User: The target is a metal-sensitive transcriptional regulator from Pseudomonadota.

Target sequence: MSNPCHKKHLVKLNRVTGQVEAIKRMIDDQRYCVDIITQIKAARSALKSIELSILETHMQSCLEKSCQANSKEVLEQRIAEIMKLLRKYQ

Starting minibinder: NPSSPGAGSPAGRRKRSIAAKIINKIMKIFGKVKKLDLMEDELTEEERKLFKKLIDEILDLLEEFLAVADSN

Backbone model:
């Protein structure tokens, strides 16, 4: 059975690719720098959305598997990795 | 009846149920984090404080999850 969650991430990433190509055209067309910077920020935001969706999927899977784990050390290690990633957003 | 239905076995089931509820809380709060982070460069000071507060809540819930999953 295919994994639809991976397709959704790729669709969004392909959209970002289109945004980057548009930025290249704006530079080539000598568009106003504020407009170019605005489009760059939009592409960064779109990439951030993809990053958070990947983290969300990973975190849910990891926590659910940890509920079923028999090893305290594996559980603690998995949770510590998630906490380390989350602390980067503070 | 001579034995309580809660003796031993239901405690393990209750721990797993509590852990599942904690997971659900974490994922719900993370949904709010995602919505805020889509506007990262344009967040007001108030929204930035909320973002950090939500992350702190998730961190606290992860500690609670460890305590429940790890207890005895």
């Amino acid at each position: 059975m295919s994994n639809p969650c991976h397709k959704k991430h790729l669709v969004k990433l392909n959209r970002v690719t289109g945004q980057v190509e548009a930025i290249k055209r704006m530079i080539d067309d000598q568009r106003y720098c504020v407009d170019i910077i605005t489009q760059i920020k939009a592409a960064r935001s779109a990439l951030k959305s993809i990053e958070l969706s990947i983290l969300e999927t990973h975190m849910q899977s990891c926590l659910e598997k940890s509920c079923q784990a028999n090893s305290k050390e594996v559980l603690e290690q998995r949770i510590a990795e998630i906490m380390k990633l989350l602390r980067k957003y503070q | 009846n001579p034995s309580s239905p809660g003796a031993g076995s239901p405690a393990g089931r209750r721990k797993r149920s509590i852990a599942a509820k904690i997971i659900n809380k974490i994922m719900k709060i993370f949904g709010k984090v995602k919505k805020l982070d889509l506007m990262e460069d344009e967040l007001t000071e108030e929204e930035r404080k909320l973002f950090k507060k939500l992350i702190d809540e998730i961190l606290d819930l992860l500690e609670e999850f460890l305590a429940v999953a790890d207890s005895n």

Expert: All structures and binding outcomes here are computed predictions, not laboratory measurements.

User: Which direction does binding move with the binder mutation L62K?

Expert: Sharply downward, by prediction. L62, on binder helix 2, nestles against target L63, I79 and M83. With lysine, no reliable pose emerges, probably because burying a charge in this hydrophobic patch is costly.

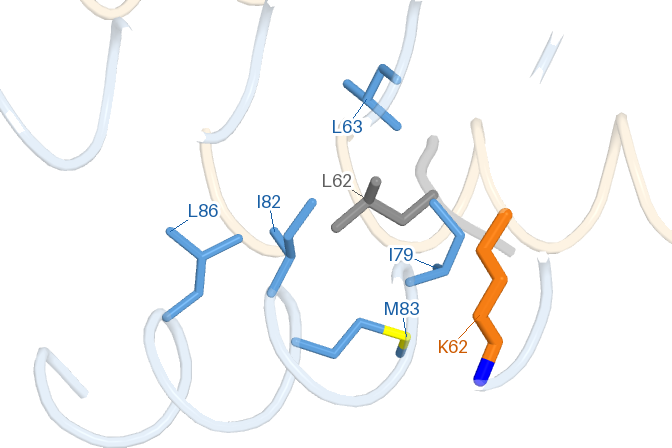
L62K is overlaid on the earlier pose near target L63, I79 and M83, with the old side chain gray, the new orange and target residues blue. These views use one predicted model apiece and draw its polar contacts as dashes; the description keeps to bonds found in a majority of the models.

User: Is L66M an upgrade?

Expert: No, more of a predicted sidegrade. Either side chain on helix 2 touches target E76 and I79, so methionine seems to do leucine's job.

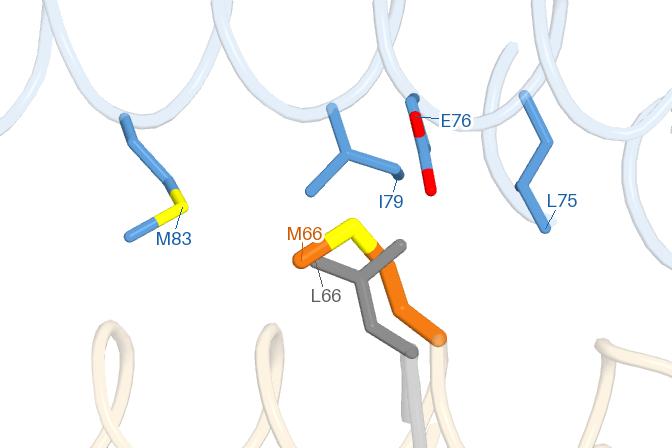
L66M is shown beside target L75, E76, I79 and M83.

User: Does S3P push affinity up or down?

Expert: Neither direction, the prediction suggests. This binder loop position makes no lasting target contact as serine or proline.

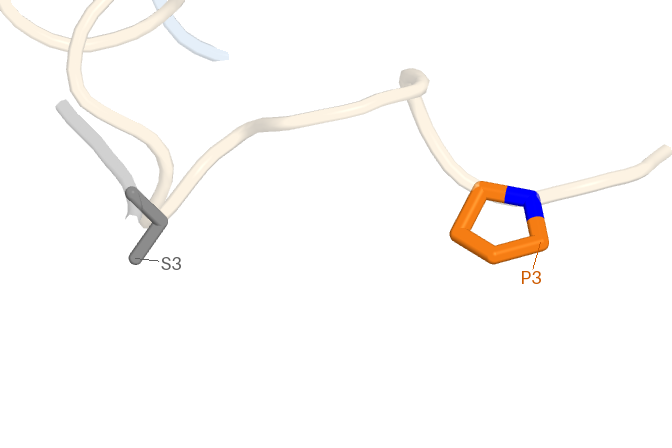
S3P is shown with the old binder overlaid on the new pose and no target residue nearby.

User: Would D56N disrupt binding?

Expert: No, modelled binding looks undisturbed. Asparagine keeps aspartate's hydrogen bond from helix 2 to target Q90, so the charge appears dispensable.

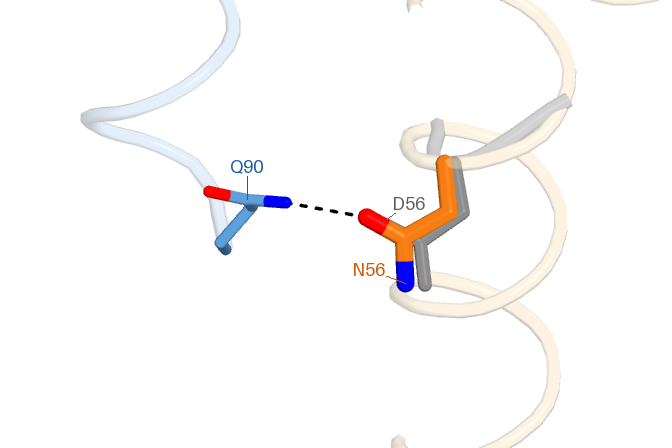
D56N is shown beside target Q90.

User: Which way does binding move with F30E+K34R?

Expert: Far downward, as computed. On binder helix 1, F30 rests against target L52, L55, E56 and M59, while K34 forms a salt bridge with target E56. The variant has no dependable pose. Glutamate in a largely hydrophobic site beside an acid is a plausible cause, but the mutations aren't separated.

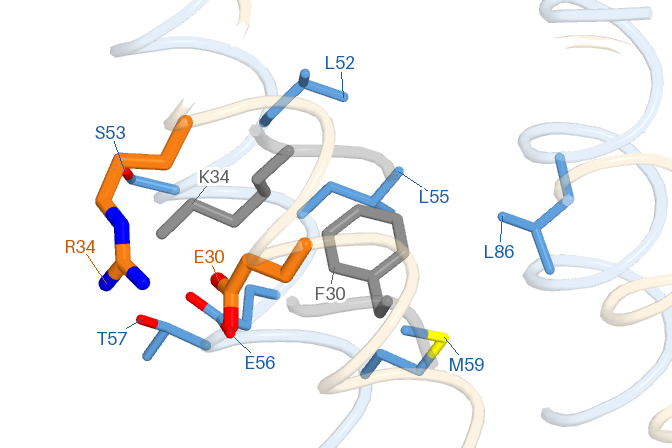
F30E+K34R is overlaid on the earlier pose near target L52, L55, E56 and M59.

User: Is F30K an upgrade?

Expert: No, a large predicted downgrade, again without a trustworthy pose. Lysine could in principle pair with target E56, but apparently cannot replace the ring's packing against L52, L55 and M59.

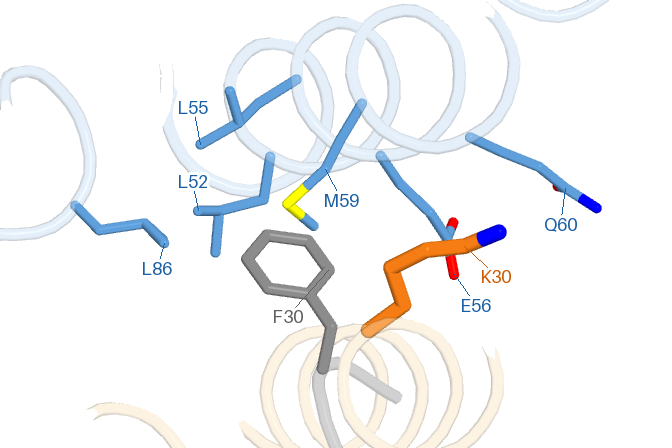
F30K is overlaid on the earlier pose near target L52, L55, E56 and M59.

User: I'd welcome your opinion on whether L59M pushes affinity up or down.

Expert: Neither, by prediction. Methionine on helix 2 meets target M83, L86 and R87 just as leucine does. Contacts shift elsewhere without evident benefit.

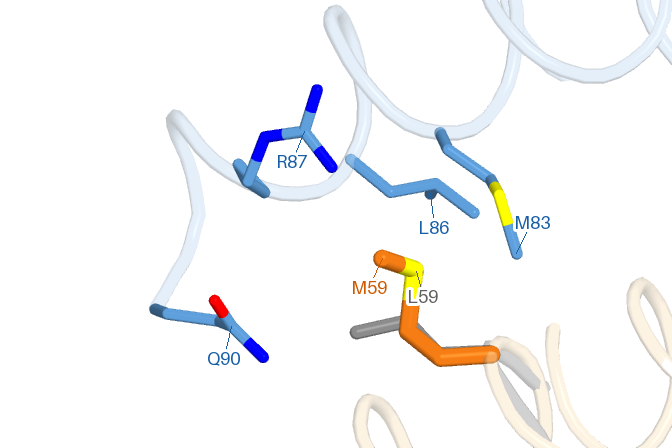
L59M is shown among target M83, L86, R87 and Q90.

User: Would I26L+L59S disrupt binding?

Expert: Yes, predicted binding is badly disrupted. I26 on helix 1 lies against target L63, whereas leucine only grazes target M59 and L63. Serine at binder position 59 keeps target M83 but loses L86 and R87. Both mutations seem to thin the packing, so neither takes sole blame.

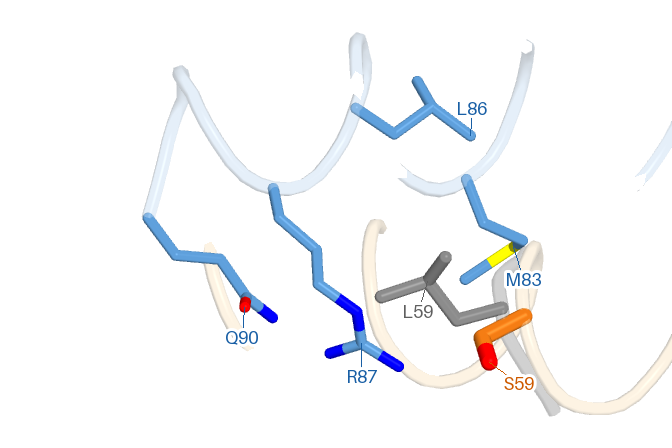
L59S is shown among target M83, L86, R87 and Q90.

User: Which direction does binding move with D70K?

Expert: Upward, in the prediction. D70, on helix 2, forms a salt bridge with target K72 but sits near the like-charged E76. Lysine bridges to E76 instead, while touching K72 and making a backbone hydrogen bond to it. Turning repulsion into attraction likely explains the gain. This variant replaces the start as the running best.

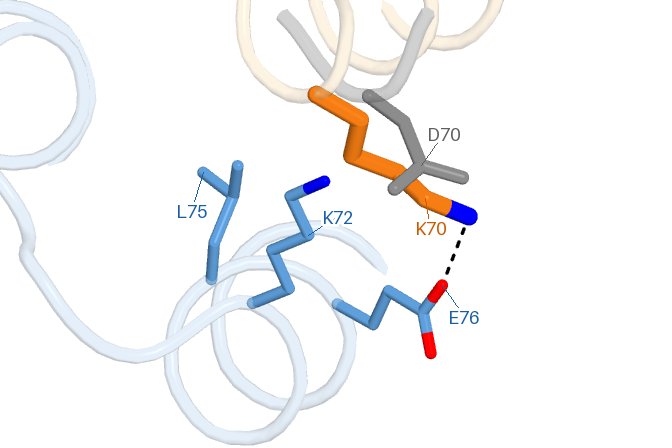
D70K is shown beside target K72, L75 and E76.

User: Is L38H an upgrade on that?

Expert: No, a computed sidegrade. L38 on helix 1 touches target K48, S49 and L52, while histidine holds no consistent contact. Binder K34 gains a hydrogen bond to target S53, but the contacts don't clearly explain the tolerance.

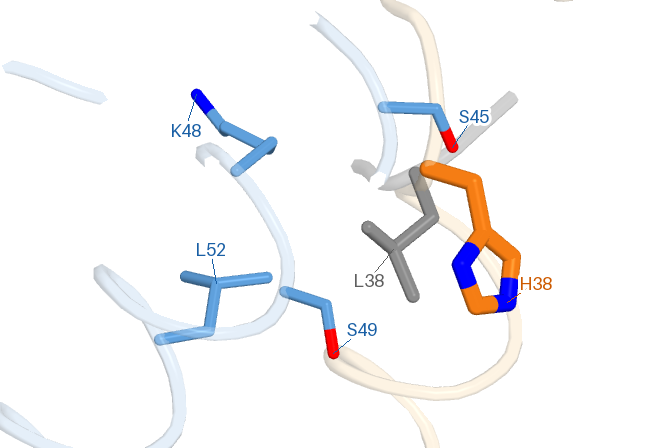
L38H is shown near target S45, K48, S49 and L52.

User: Does N24P+F30Y push affinity up or down?

Expert: Neither direction, as modelled. Binder position 24, on helix 1, has no stable target contact before or after, and proline shows no net cost in this pair despite its tendency to break helices. Tyrosine keeps phenylalanine's contacts with target L55, E56 and M59 and hydrogen-bonds to L52's backbone, suggesting that either ring fits.

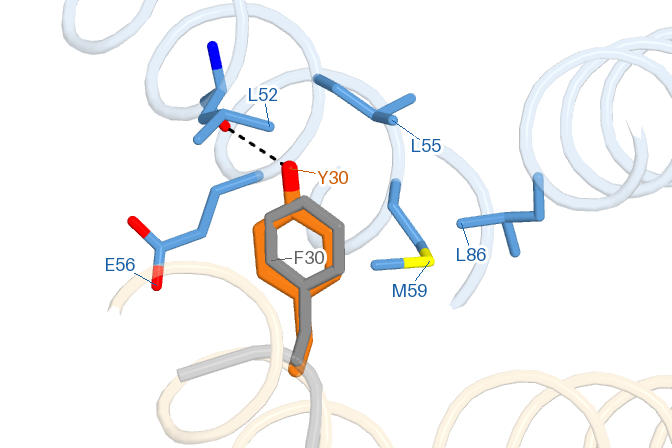
F30Y is shown among target L52, L55, E56, M59 and L86.

User: Would D37I disrupt binding?

Expert: No, it enhances predicted binding. D37 on helix 1 forms a salt bridge with target K48 and touches L52. Isoleucine gives up the bridge but lies against K48, L52 and Y89, and that broader nonpolar contact seems worth more. D37I joins D70K in the running best.

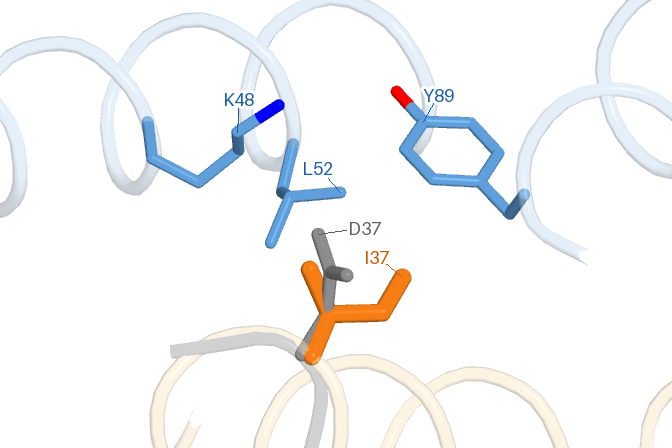
D37I is shown beside target K48, L52 and Y89.

User: Where does binding go with F30I+F65L?

Expert: Steeply downward, by prediction. Binder F30 contacts target L55, E56, M59 and L86, and F65 on helix 2 covers target L63, S66, C67 and I79. No convincing pose remains. Smaller hydrophobic residues may underfill these sites, though their separate effects are unknown.

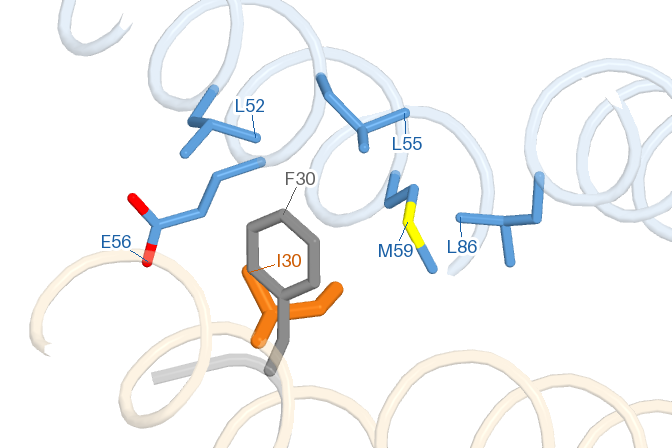
F30I is shown among target L52, L55, E56, M59 and L86.

User: Is A19L+L59M an upgrade?

Expert: Yes, a predicted upgrade. A19 on helix 1 only brushes target C67, while the longer leucine settles against it. Binder M59 retains leucine's contacts with target M83, L86 and R87. Since L59M alone is neutral on the starting design, A19L is the likelier contributor, though it is not tried alone. Both enter the running best.

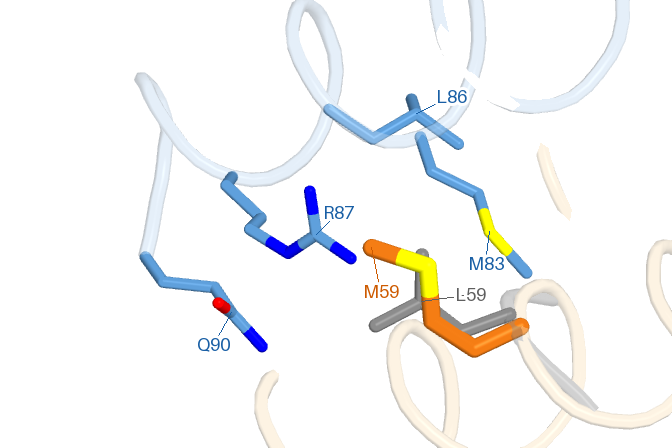
L59M is shown beside target M83, L86, R87 and Q90.

User: In your view, does L38Q push affinity up or down?

Expert: Down, as computed. Glutamine hydrogen-bonds to target S49 but loses leucine's contacts with K48 and L52. Histidine loses those too without a penalty, on an earlier running best, so lost packing alone doesn't explain this.

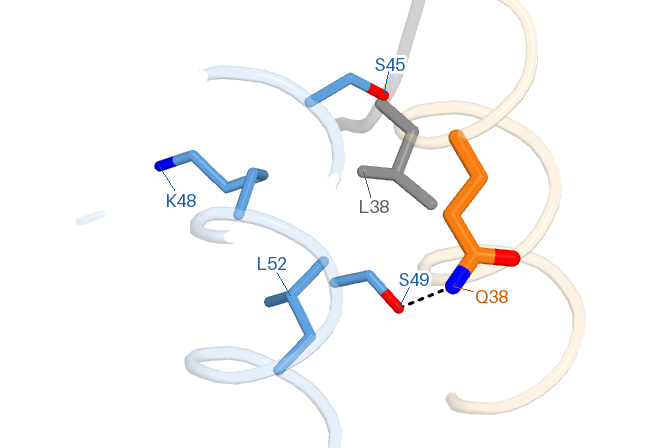
L38Q is shown near target S45, K48, S49 and L52.

User: Would L62D disrupt binding?

Expert: Yes, severely, in the prediction. Leucine here touches target I79, I82 and M83, while aspartate reaches only I79. As with lysine, a charge appears ill suited to this hydrophobic patch.

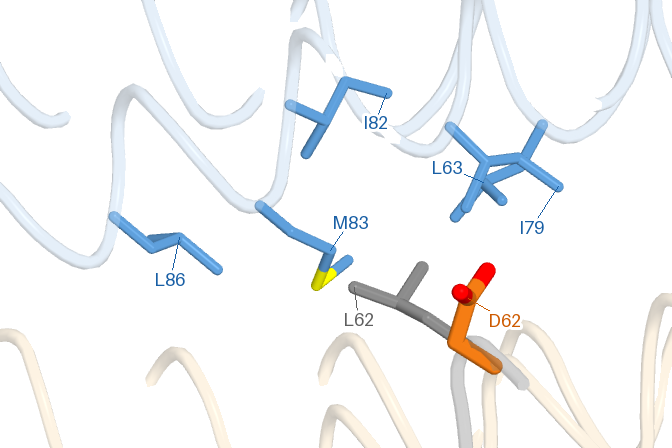
L62D is shown among target L63, I79, I82, M83 and L86.

User: Which direction does binding move with L19V+F65H?

Expert: Far downward, as modelled. Valine still touches target C67. Histidine keeps target I79 and picks up L75, but loses phenylalanine's contacts with L63, S66 and C67. That points toward the smaller, more polar ring, although the trial doesn't isolate it.

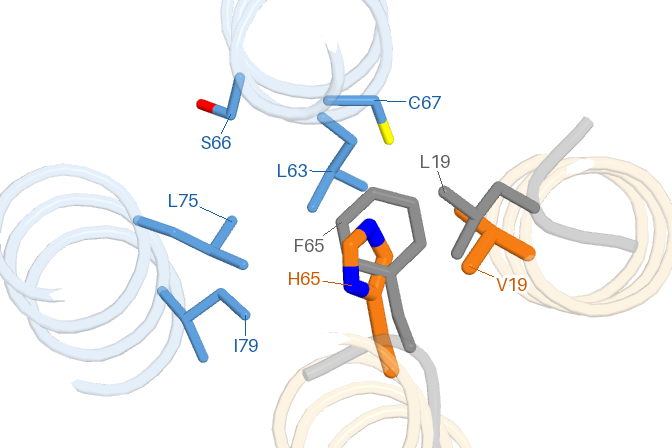
L19V+F65H is shown near target L63, S66, C67, L75 and I79.

User: Which design is best overall?

Expert: The one carrying A19L+D37I+L59M+D70K. It is predicted to bind far better than the start, with a confidently modelled interface.

Its sequence: NPSSPGAGSPAGRRKRSILAKIINKIMKIFGKVKKLILMEDELTEEERKLFKKLIDEIMDLLEEFLAVAKSN

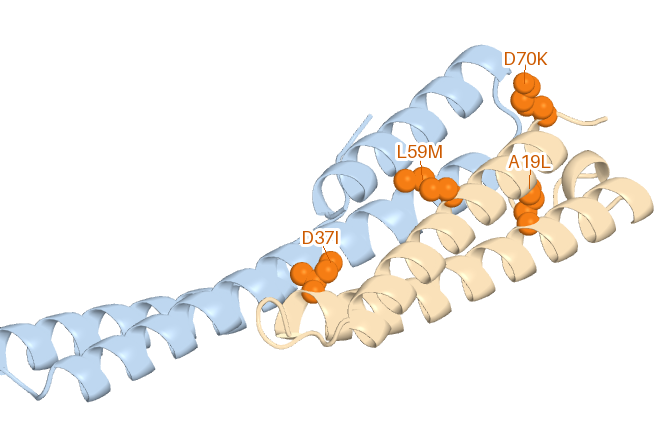
The whole complex is shown with the target pale blue, the binder pale orange and side chains that differ from the start as orange spheres.

User: What does this target want from a binder?

Expert: The predictions favor two helices presenting a broad hydrophobic face. Binder F30 and L62 have the clearest support as anchors: an aromatic ring at 30 against target L55 and M59, and a nonpolar side chain at 62 against target I79, I82 and M83. Leucine and methionine both serve at binder positions 59 and 66. Paired mutations suggest, less firmly, keeping F65 and I26.

Toward the ends of that face, the predictions favor isoleucine at 37 reaching target Y89, lysine at 70 pairing with target E76, and probably leucine at 19 against target C67.

They disfavor charges at binder positions 30 and 62 and glutamine at 38. Shrinking the side chains at 30, 59 or 65 also looks risky, though that evidence comes from paired mutations.